Side-chain chemistry of a nanobody against methionyl-tRNA formyltransferase

A surface that sets methionines and leucines among charged residues poses a chemical problem: a binder must cover nonpolar groups without stranding nearby charges away from water. Such a site was examined here on a Bacillota sequence annotated as methionyl-tRNA formyltransferase, possibly a single domain of it. All structures and binding outcomes were computed, and no affinity measurement supports them.

Target sequence: MNIEIEPLFTERVDFDTFSKSDLRAVKIVNCEEVPKSSKLLKFTLDDGTNDERIILSGIKEFYRPEELIGKNVIAILNLPPRNMMGMESNGMLLSFECKVDGKEIVKLSFIDDGVIPGSKLY

Starting nanobody: QVQLQESGGGLVQPGGSLRLSCAASGTRIGLHLMGWYRQAPGKERELVASIDFNRFIEYAESVEGRFTISRDNVKNTLYLQMNSLKPEDTAMYYCRDIDTGSWGQGTQVTVSS

Modelled complex:
Amino acid sequence: MNIEIEPLFTERVDFDTFSKSDLRAVKIVNCEEVPKSSKLLKFTLDDGTNDERIILSGIKEFYRPEELIGKNVIAILNLPPRNMMGMESNGMLLSFECKVDGKEIVKLSFIDDGVIPGSKLY
Amino acid sequence: QVQLQESGGGLVQPGGSLRLSCAASGTRIGLHLMGWYRQAPGKERELVASIDFNRFIEYAESVEGRFTISRDNVKNTLYLQMNSLKPEDTAMYYCRDIDTGSWGQGTQVTVSS
Repeated sequence: MNIEIEPLFTERVDFDTFSKSDLRAVKIVNCEEVPKSSKLLKFTLDDGTNDERIILSGIKEFYRPEELIGKNVIAILNLPPRNMMGMESNGMLLSFECKVDGKEIVKLSFIDDGVIPGSKLY
Repeated sequence: QVQLQESGGGLVQPGGSLRLSCAASGTRIGLHLMGWYRQAPGKERELVASIDFNRFIEYAESVEGRFTISRDNVKNTLYLQMNSLKPEDTAMYYCRDIDTGSWGQGTQVTVSS
């Protein structure tokens, strides 16, 4: 079994730069395929606010929507918004990536069910 | 400092295939909007394909269905698989980190009967 992982960074980051990333626990309230897209899933997320947060992610080949609903994951919430397929995407769900025998493996950052949606990652 | 190095260009007959590679350093391509551009003689550079941090992929209409952009985050390398090549695809192909504005040096693709 041939496992390939990205080498660790040798560059240091200062704490102020790290702190600008708004990393949070979010709960997947809904997940659905995007019409006319073979790769996109639309995530409706509880980010701890009264408003639903929408993130689009091209991970359909790695997950079925029904297996994701109810799960908690880590997201970065303060990336610039992107418009795709007439919808605005606000943030990015964080994933782990590697290769096993030349095949890409992508896993979402699933976290403990006890983590409150909107909790800040430190 | 971002550095992008393209490879994989060459001379190919119409209907043939080539795979371009862009090795990156000084940036993590999986976290940026990355693109392949091309410039034919006497023409402006045009976007051919792009992929962003959420895996949103866009293609120029002239290449859709024939070209495939992909990336390998482990190797920090961007790819363009070019199939069913036509003489009109002849151009210098450039890798670009669109978020930083950085360009590679380019690799020549020539499709000639």

Residues were numbered sequentially along each chain, without an antibody numbering scheme. In the starting model, the binder's CDR2 loop, at residues 52 to 57, lay against the target, flanked by CDR1 Arg28 and framework residues 72 to 75. Each trial mutated the running best, initially this starting design. Throughout, mutated residues belong to the binder and the partners they contact to the target.

1. Three CDR2 mutations were combined: Phe53 to Asn, Arg55 to Pro and Ile57 to Leu. Phe53 had rested on target Leu79, Arg82 and Met92, Arg55 had touched Gly58 and formed salt bridges with Glu97 and Glu104, and Ile57 had met Lys39. The variant was predicted to engage the target far less strongly than the running best did. No reliable pose emerged; losing both salt bridges was a plausible but unisolated cause.

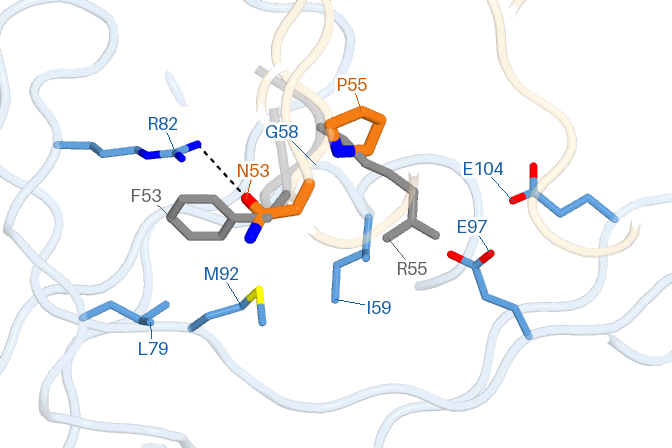
Arg55 to Pro and Phe53 to Asn near target Arg82, Met92, Glu97 and Glu104, with old side chains gray, new ones orange and target residues blue. Each close-up shows one of several predicted models, with close polar atoms joined by dashes; the discussion ignores those that don't recur across predictions.

2. Asn54 to Ile was combined with Arg55 to Thr and Ile57 to Met. Asn54 had touched Met92 and hydrogen-bonded to the target backbone at Leu56, Gly58 and Gly91; the other two had held the contacts just described. Predicted binding was severely impaired. The complex could not be modelled with confidence, perhaps because a polar side chain and a positive charge were removed together.

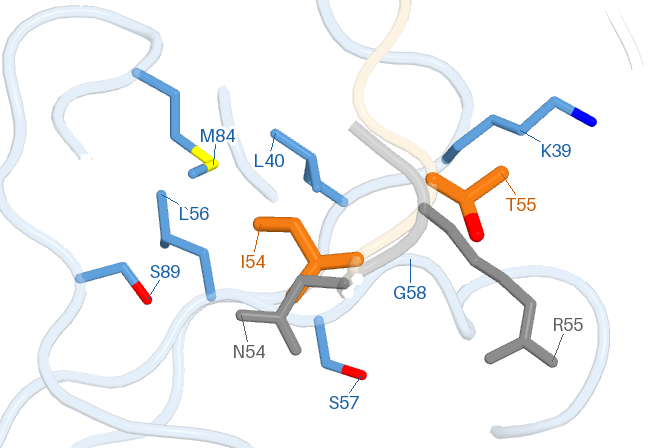
Asn54 to Ile and Arg55 to Thr near target Leu56, Ser57 and Gly58.

3. Asn54, with its hydrogen bonds to the target backbone, was changed to His alone. The binder was expected to attach less firmly. Histidine kept the main-chain bond to Gly58 and lay against Met84 and Met92, but the bonds to Leu56 and Gly91 disappeared, and binder Arg28 left Phe9. The ring probably fitted this space less well than the compact amide.

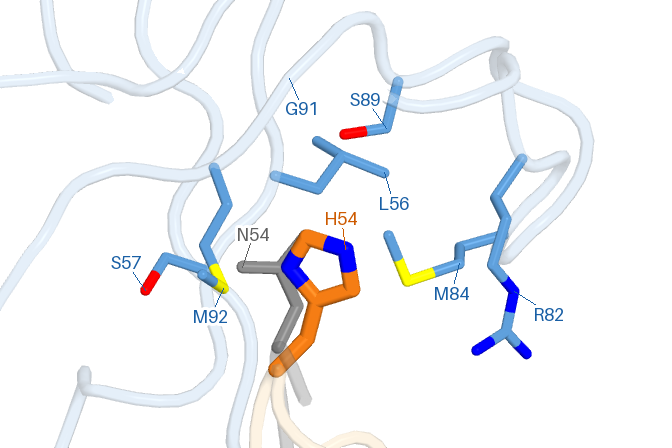
Asn54 to His among target Leu56, Met84, Gly91 and Met92.

4. Phe56 to Tyr and Ile57 to Glu altered residues that had lain against target Leu40 and Met84, and against Lys39, respectively. Predicted affinity was gained, and the variant became the running best. Tyrosine extended the packing to Met85 and glutamate formed a salt bridge with Lys39, although binder Asp52 lost its bridge to Arg82 in this model. Either mutation could have supplied the gain.

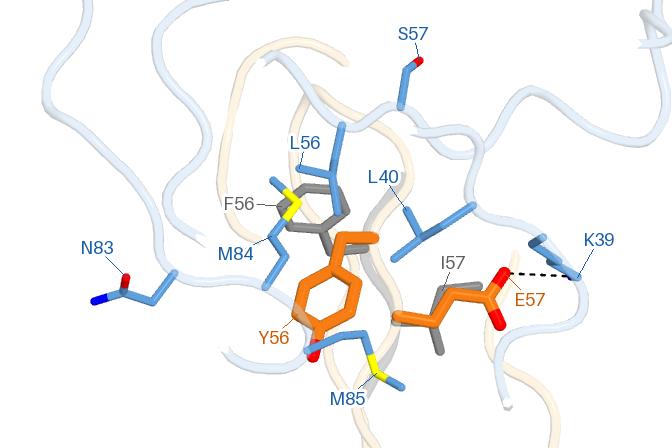
Phe56 to Tyr and Ile57 to Glu beside target Lys39, Leu40, Met84 and Met85.

5. Phe53 to Ser removed the ring that had covered target Leu79, Arg82 and Met92. The variant engaged the target more strongly in the prediction and was carried forward. Serine only grazed Met92, and binder Asn54 lost its bond to Gly91, so the contacts did not explain the gain. The ring may have crowded the loop or hindered polar pairing with Arg82.

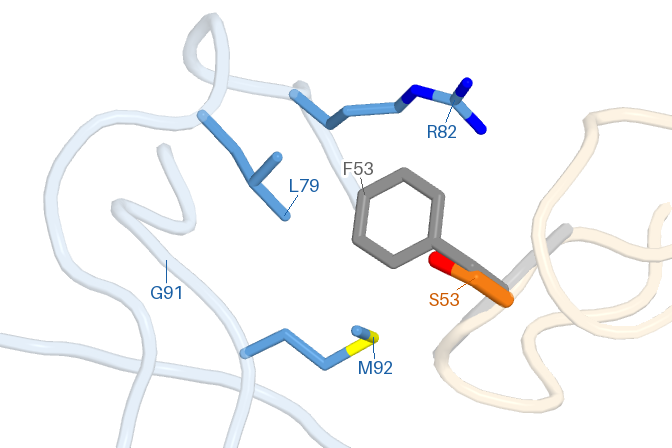
Phe53 to Ser near target Leu79, Arg82 and Met92.

6. Leu33 to Glu placed an acid at a CDR1 position that had only brushed target Arg82. Modelled binding was essentially preserved, and the running best stood. A salt bridge to Arg82 formed, but may have added little because binder Asp52 and Asp99 already paired with that arginine in the running best.

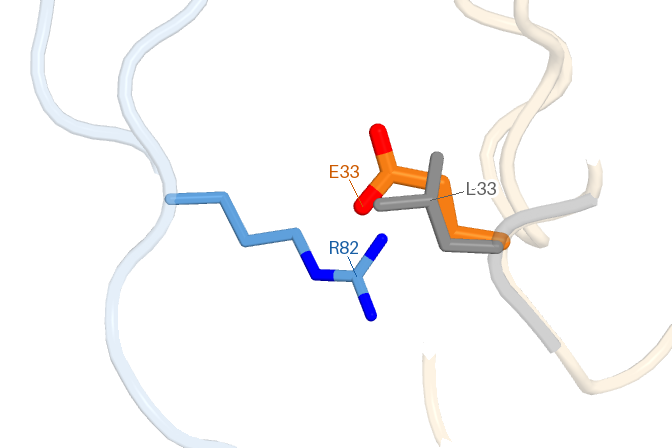
Leu33 to Glu beside target Arg82.

7. Leu31 to Phe in CDR1 accompanied Tyr56 to Phe. Leu31 had grazed Met92, while Tyr56, besides its packing, had hydrogen-bonded to the Met85 backbone in the running best. The binder was expected to attach about as firmly, and neither mutation was kept. Phe31 found no stable partner, whereas Phe56 still covered Leu40, Met84 and Met85, suggesting that the ring mattered more than the hydroxyl.

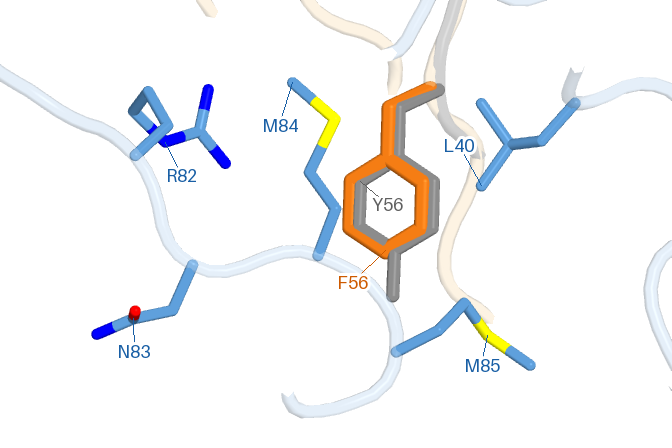
Tyr56 to Phe against target Leu40, Met84 and Met85.

8. Leu33 to Glu was paired with Asp52 to Asn, altering both a marginal contact and a salt bridge with target Arg82. Predicted affinity was neither appreciably gained nor lost, and the pair was set aside. Glu33 made no lasting contact and Asn52 only brushed Arg82 and Met84. Binder Ser53 and Asn54, however, now hydrogen-bonded to Arg82, possibly compensating for the missing charge pair.

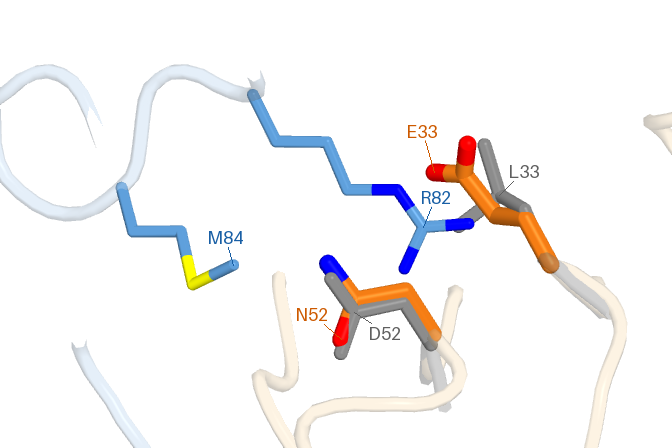
Asp52 to Asn and Leu33 to Glu near target Arg82 and Met84.

9. Leu33 to Glu and Asp52 to Asn, both beside Arg82, were joined by Ser53 to Asn, at a residue that had grazed Met92. The variant was computed to engage the target about as strongly as the running best, which was retained. Glu33 bridged to Arg82, while Asn53 hydrogen-bonded to it and rested on Met92, a contact that binder Asn54 lost. The interactions seemed to have been redistributed without net benefit.

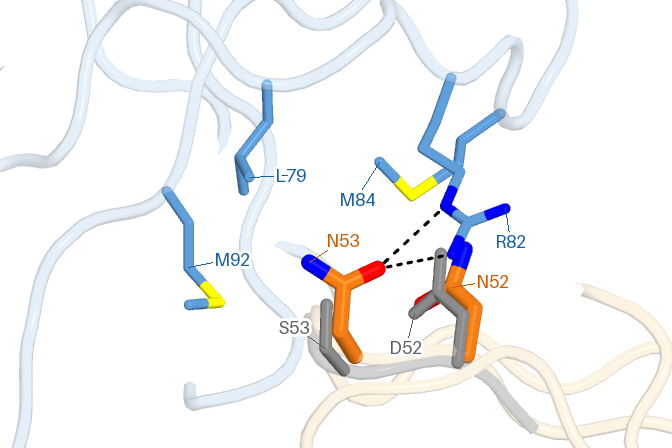
Ser53 to Asn and Asp52 to Asn near target Arg82, Met84 and Met92.

10. Ser53 to Arg lengthened a side chain that had scarcely reached target Met92. Predicted binding was impaired. Arginine did lie against Met92, but its bulk and its positive charge, in the neighbourhood of target Arg82, probably outweighed that contact.

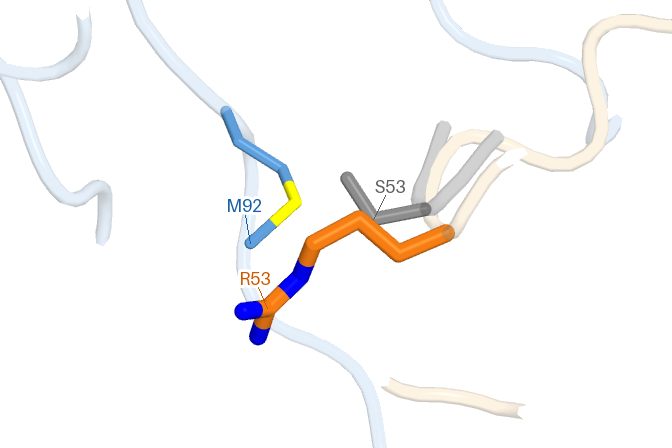
Ser53 to Arg beside target Met92.

11. Arg55 to Pro, made alone, replaced the residue that had touched Gly58 and bridged to Glu97 and Glu104. The binder was expected to attach far less firmly. Proline kept only the Gly58 contact; binder Asn54 lost its main-chain bond to Gly58, and binder Glu57 no longer packed against Lys39. The loss probably reflected both the missing charge and a loop distorted by proline's constrained backbone.

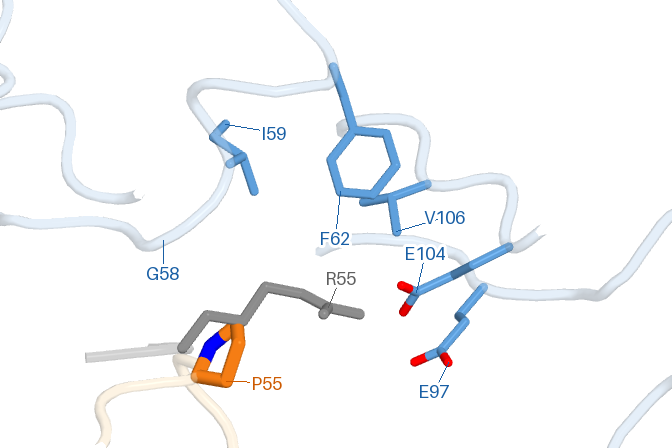
Arg55 to Pro near target Gly58, Glu97 and Glu104.

12. Asp52 to Ser, Ser53 to Thr and, in CDR3, Asp99 to Glu were made together. Both aspartates had formed salt bridges with target Arg82, and Ser53 had grazed Met92. Much of the predicted affinity was lost. No dependable pose was obtained, so disturbance of both acidic partners of Arg82 remained only a candidate explanation.

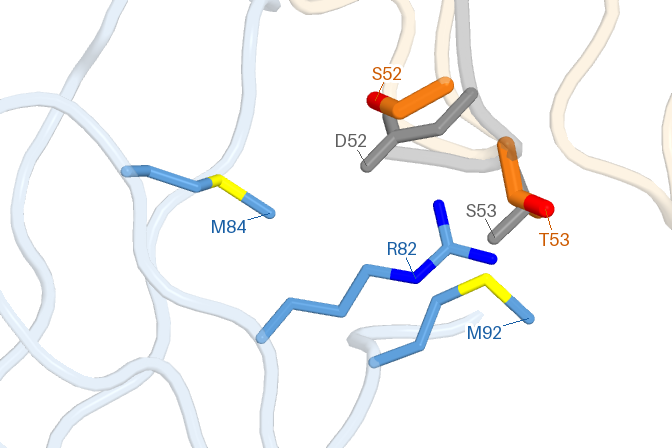
Ser53 to Thr and Asp52 to Ser, laid onto the earlier design's pose near target Arg82, Met84 and Met92.

13. Ser53 to Arg was combined with Tyr56 to Leu, at positions that had contacted Met92 and the patch of Leu40, Met84 and Met85, respectively. The variant engaged the target far less strongly in the prediction. Arg53 reached Leu79 and Met92, but the new leucine lost all contact with Met85. The decline exceeded that with Arg53 alone, suggesting that leucine substituted poorly for the ring.

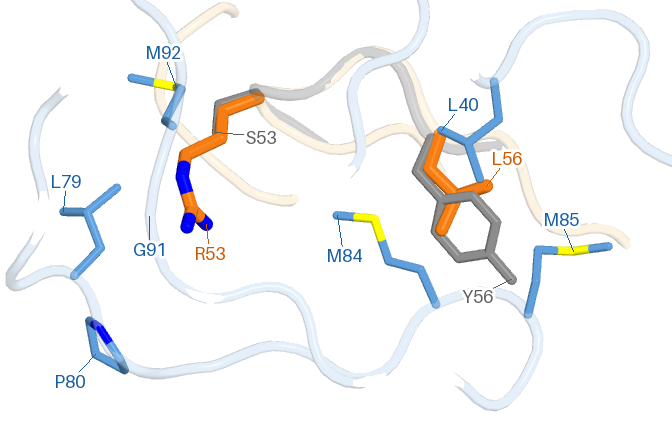
Tyr56 to Leu and Ser53 to Arg near target Leu40, Leu79, Met84, Met85 and Met92.

14. Leu31 to Gln, Tyr56 to Lys and Asp99 to Val altered a light contact with Met92, the ring over the nonpolar patch and a salt bridge to Arg82. Computed binding was severely impaired. The binder could not be placed reliably; a charge on the nonpolar patch and the loss of an acid could each have contributed.

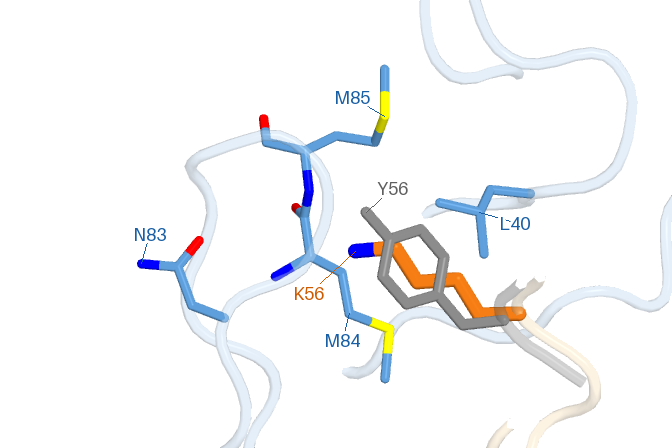
Tyr56 to Lys, laid onto the earlier design's pose beside target Leu40, Met84 and Met85.

15. Arg55 to Ile and Tyr56 to Trp replaced the partner of Glu97 and Glu104 and the ring over Leu40, Met84 and Met85. The binder was expected to attach far less firmly. Isoleucine touched only Gly58, tryptophan missed Met85, and a new bridge from binder Arg71 to Glu97 apparently failed to compensate. The result again pointed to the charge at 55, although the larger ring may have shared responsibility.

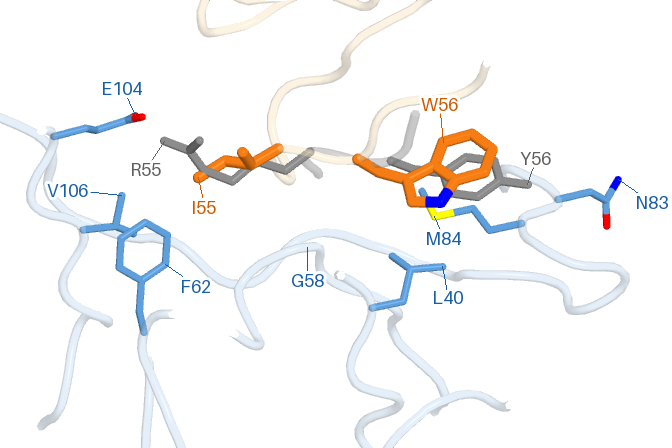
Tyr56 to Trp and Arg55 to Ile near target Leu40, Gly58, Met84 and Glu104.

16. His32 to Ile in CDR1 was combined with Asp52 to Asn and Ser53 to Asn. His32 had made no persistent contact, Asp52 had bridged to Arg82, and Ser53 had grazed Met92. Predicted affinity was gained, and this became the running best. Asn53 hydrogen-bonded to Arg82 and rested on Met92, Ile32 and Asn52 brushed Arg82, and binder Asn54 shifted its packing from Met92 to Leu56. Since both asparagines had given no gain alongside Glu33, the CDR1 context probably mattered, though no mutation was isolated.

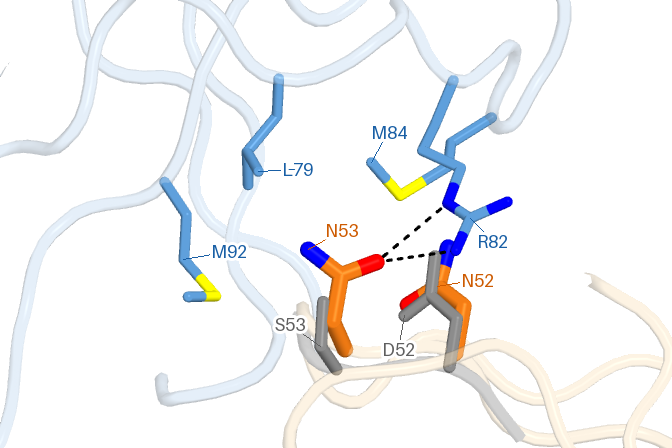
Ser53 to Asn and Asp52 to Asn near target Leu79, Arg82, Met84 and Met92.

17. Ile32 to Met exchanged a residue at the fringe of target Arg82. The variant was predicted to engage the target about as strongly as the running best did, and Ile32 stayed. Methionine made the same marginal contact, implying that either nonpolar shape was tolerated.

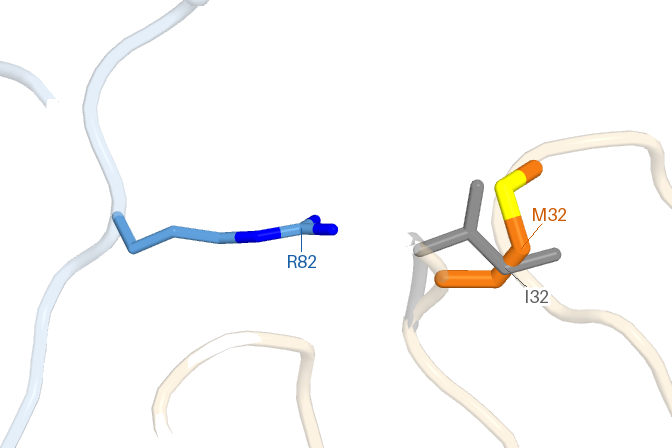
Ile32 to Met beside target Arg82.

18. Asn53 to Phe restored the original ring in place of the amide that had bonded to Arg82 and touched Met92. Modelled binding was greatly impaired. Phenylalanine lay against both residues but could not keep the hydrogen bond. Together with the serine and arginine results, this suggested a preference for small, neutral, polar side chains.

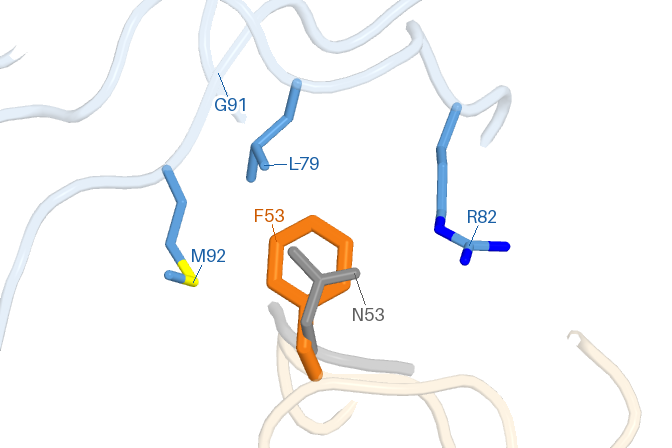
Asn53 to Phe near target Leu79, Arg82 and Met92.

19. Leu33 to His, Tyr56 to Thr and Asp99 to Gln altered a slight contact with Arg82, the ring over the nonpolar patch and the salt bridge to Arg82. The binder was expected to attach far less firmly. No trustworthy pose resulted. Loss of the ring and of the acid were both plausible causes and could not be separated.

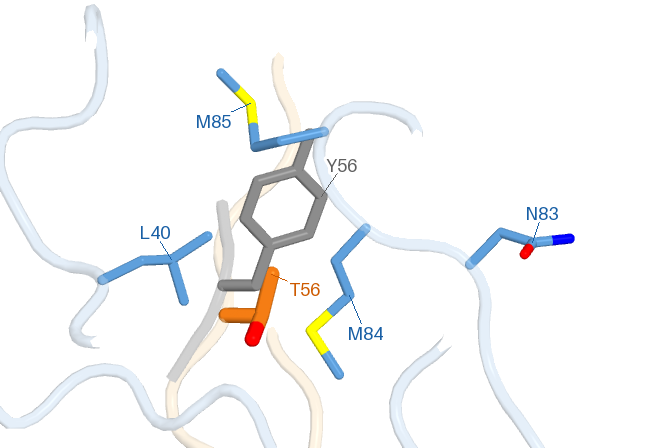
Tyr56 to Thr near target Leu40, Met84 and Met85.

The best design overall was that of trial 16, which had a confidently modelled interface and was predicted to bind far more strongly than the start. It carried His32 to Ile, Asp52 to Asn, Phe53 to Asn, Phe56 to Tyr and Ile57 to Glu.

Final sequence: QVQLQESGGGLVQPGGSLRLSCAASGTRIGLILMGWYRQAPGKERELVASINNNRYEEYAESVEGRFTISRDNVKNTLYLQMNSLKPEDTAMYYCRDIDTGSWGQGTQVTVSS

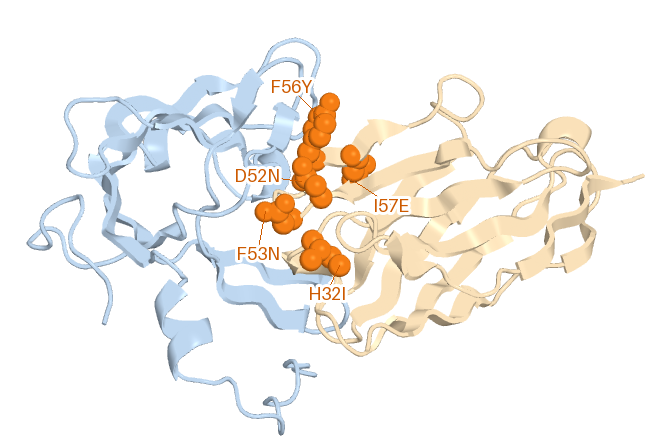
The final complex, with the target pale blue, the binder pale orange and side chains that differ from the start as orange spheres.

The predictions favored an interface carried by binder positions 53 to 57. These were a small polar residue at 53 beside target Arg82 and Met92, asparagine at 54 against the target backbone, arginine at 55 for Glu97 and Glu104, and tyrosine or phenylalanine at 56 over Leu40, Met84 and Met85. Glutamate at 57, facing Lys39, was also favored, though never tested alone. Binder Asp99 paired with Arg82, and every variant that changed it fared badly, always alongside other mutations. Binder Arg28, on target Glu6 and Phe9, and framework residues 72 to 75, near target Glu97 and Lys99, completed the interface but were never varied.

The predictions disfavored bulk or positive charge at 53, histidine at 54 and loss of Arg55. On evidence from combined mutations only, they also disfavored non-aromatic residues or tryptophan at 56. A further acid directed at Arg82 brought no predicted benefit.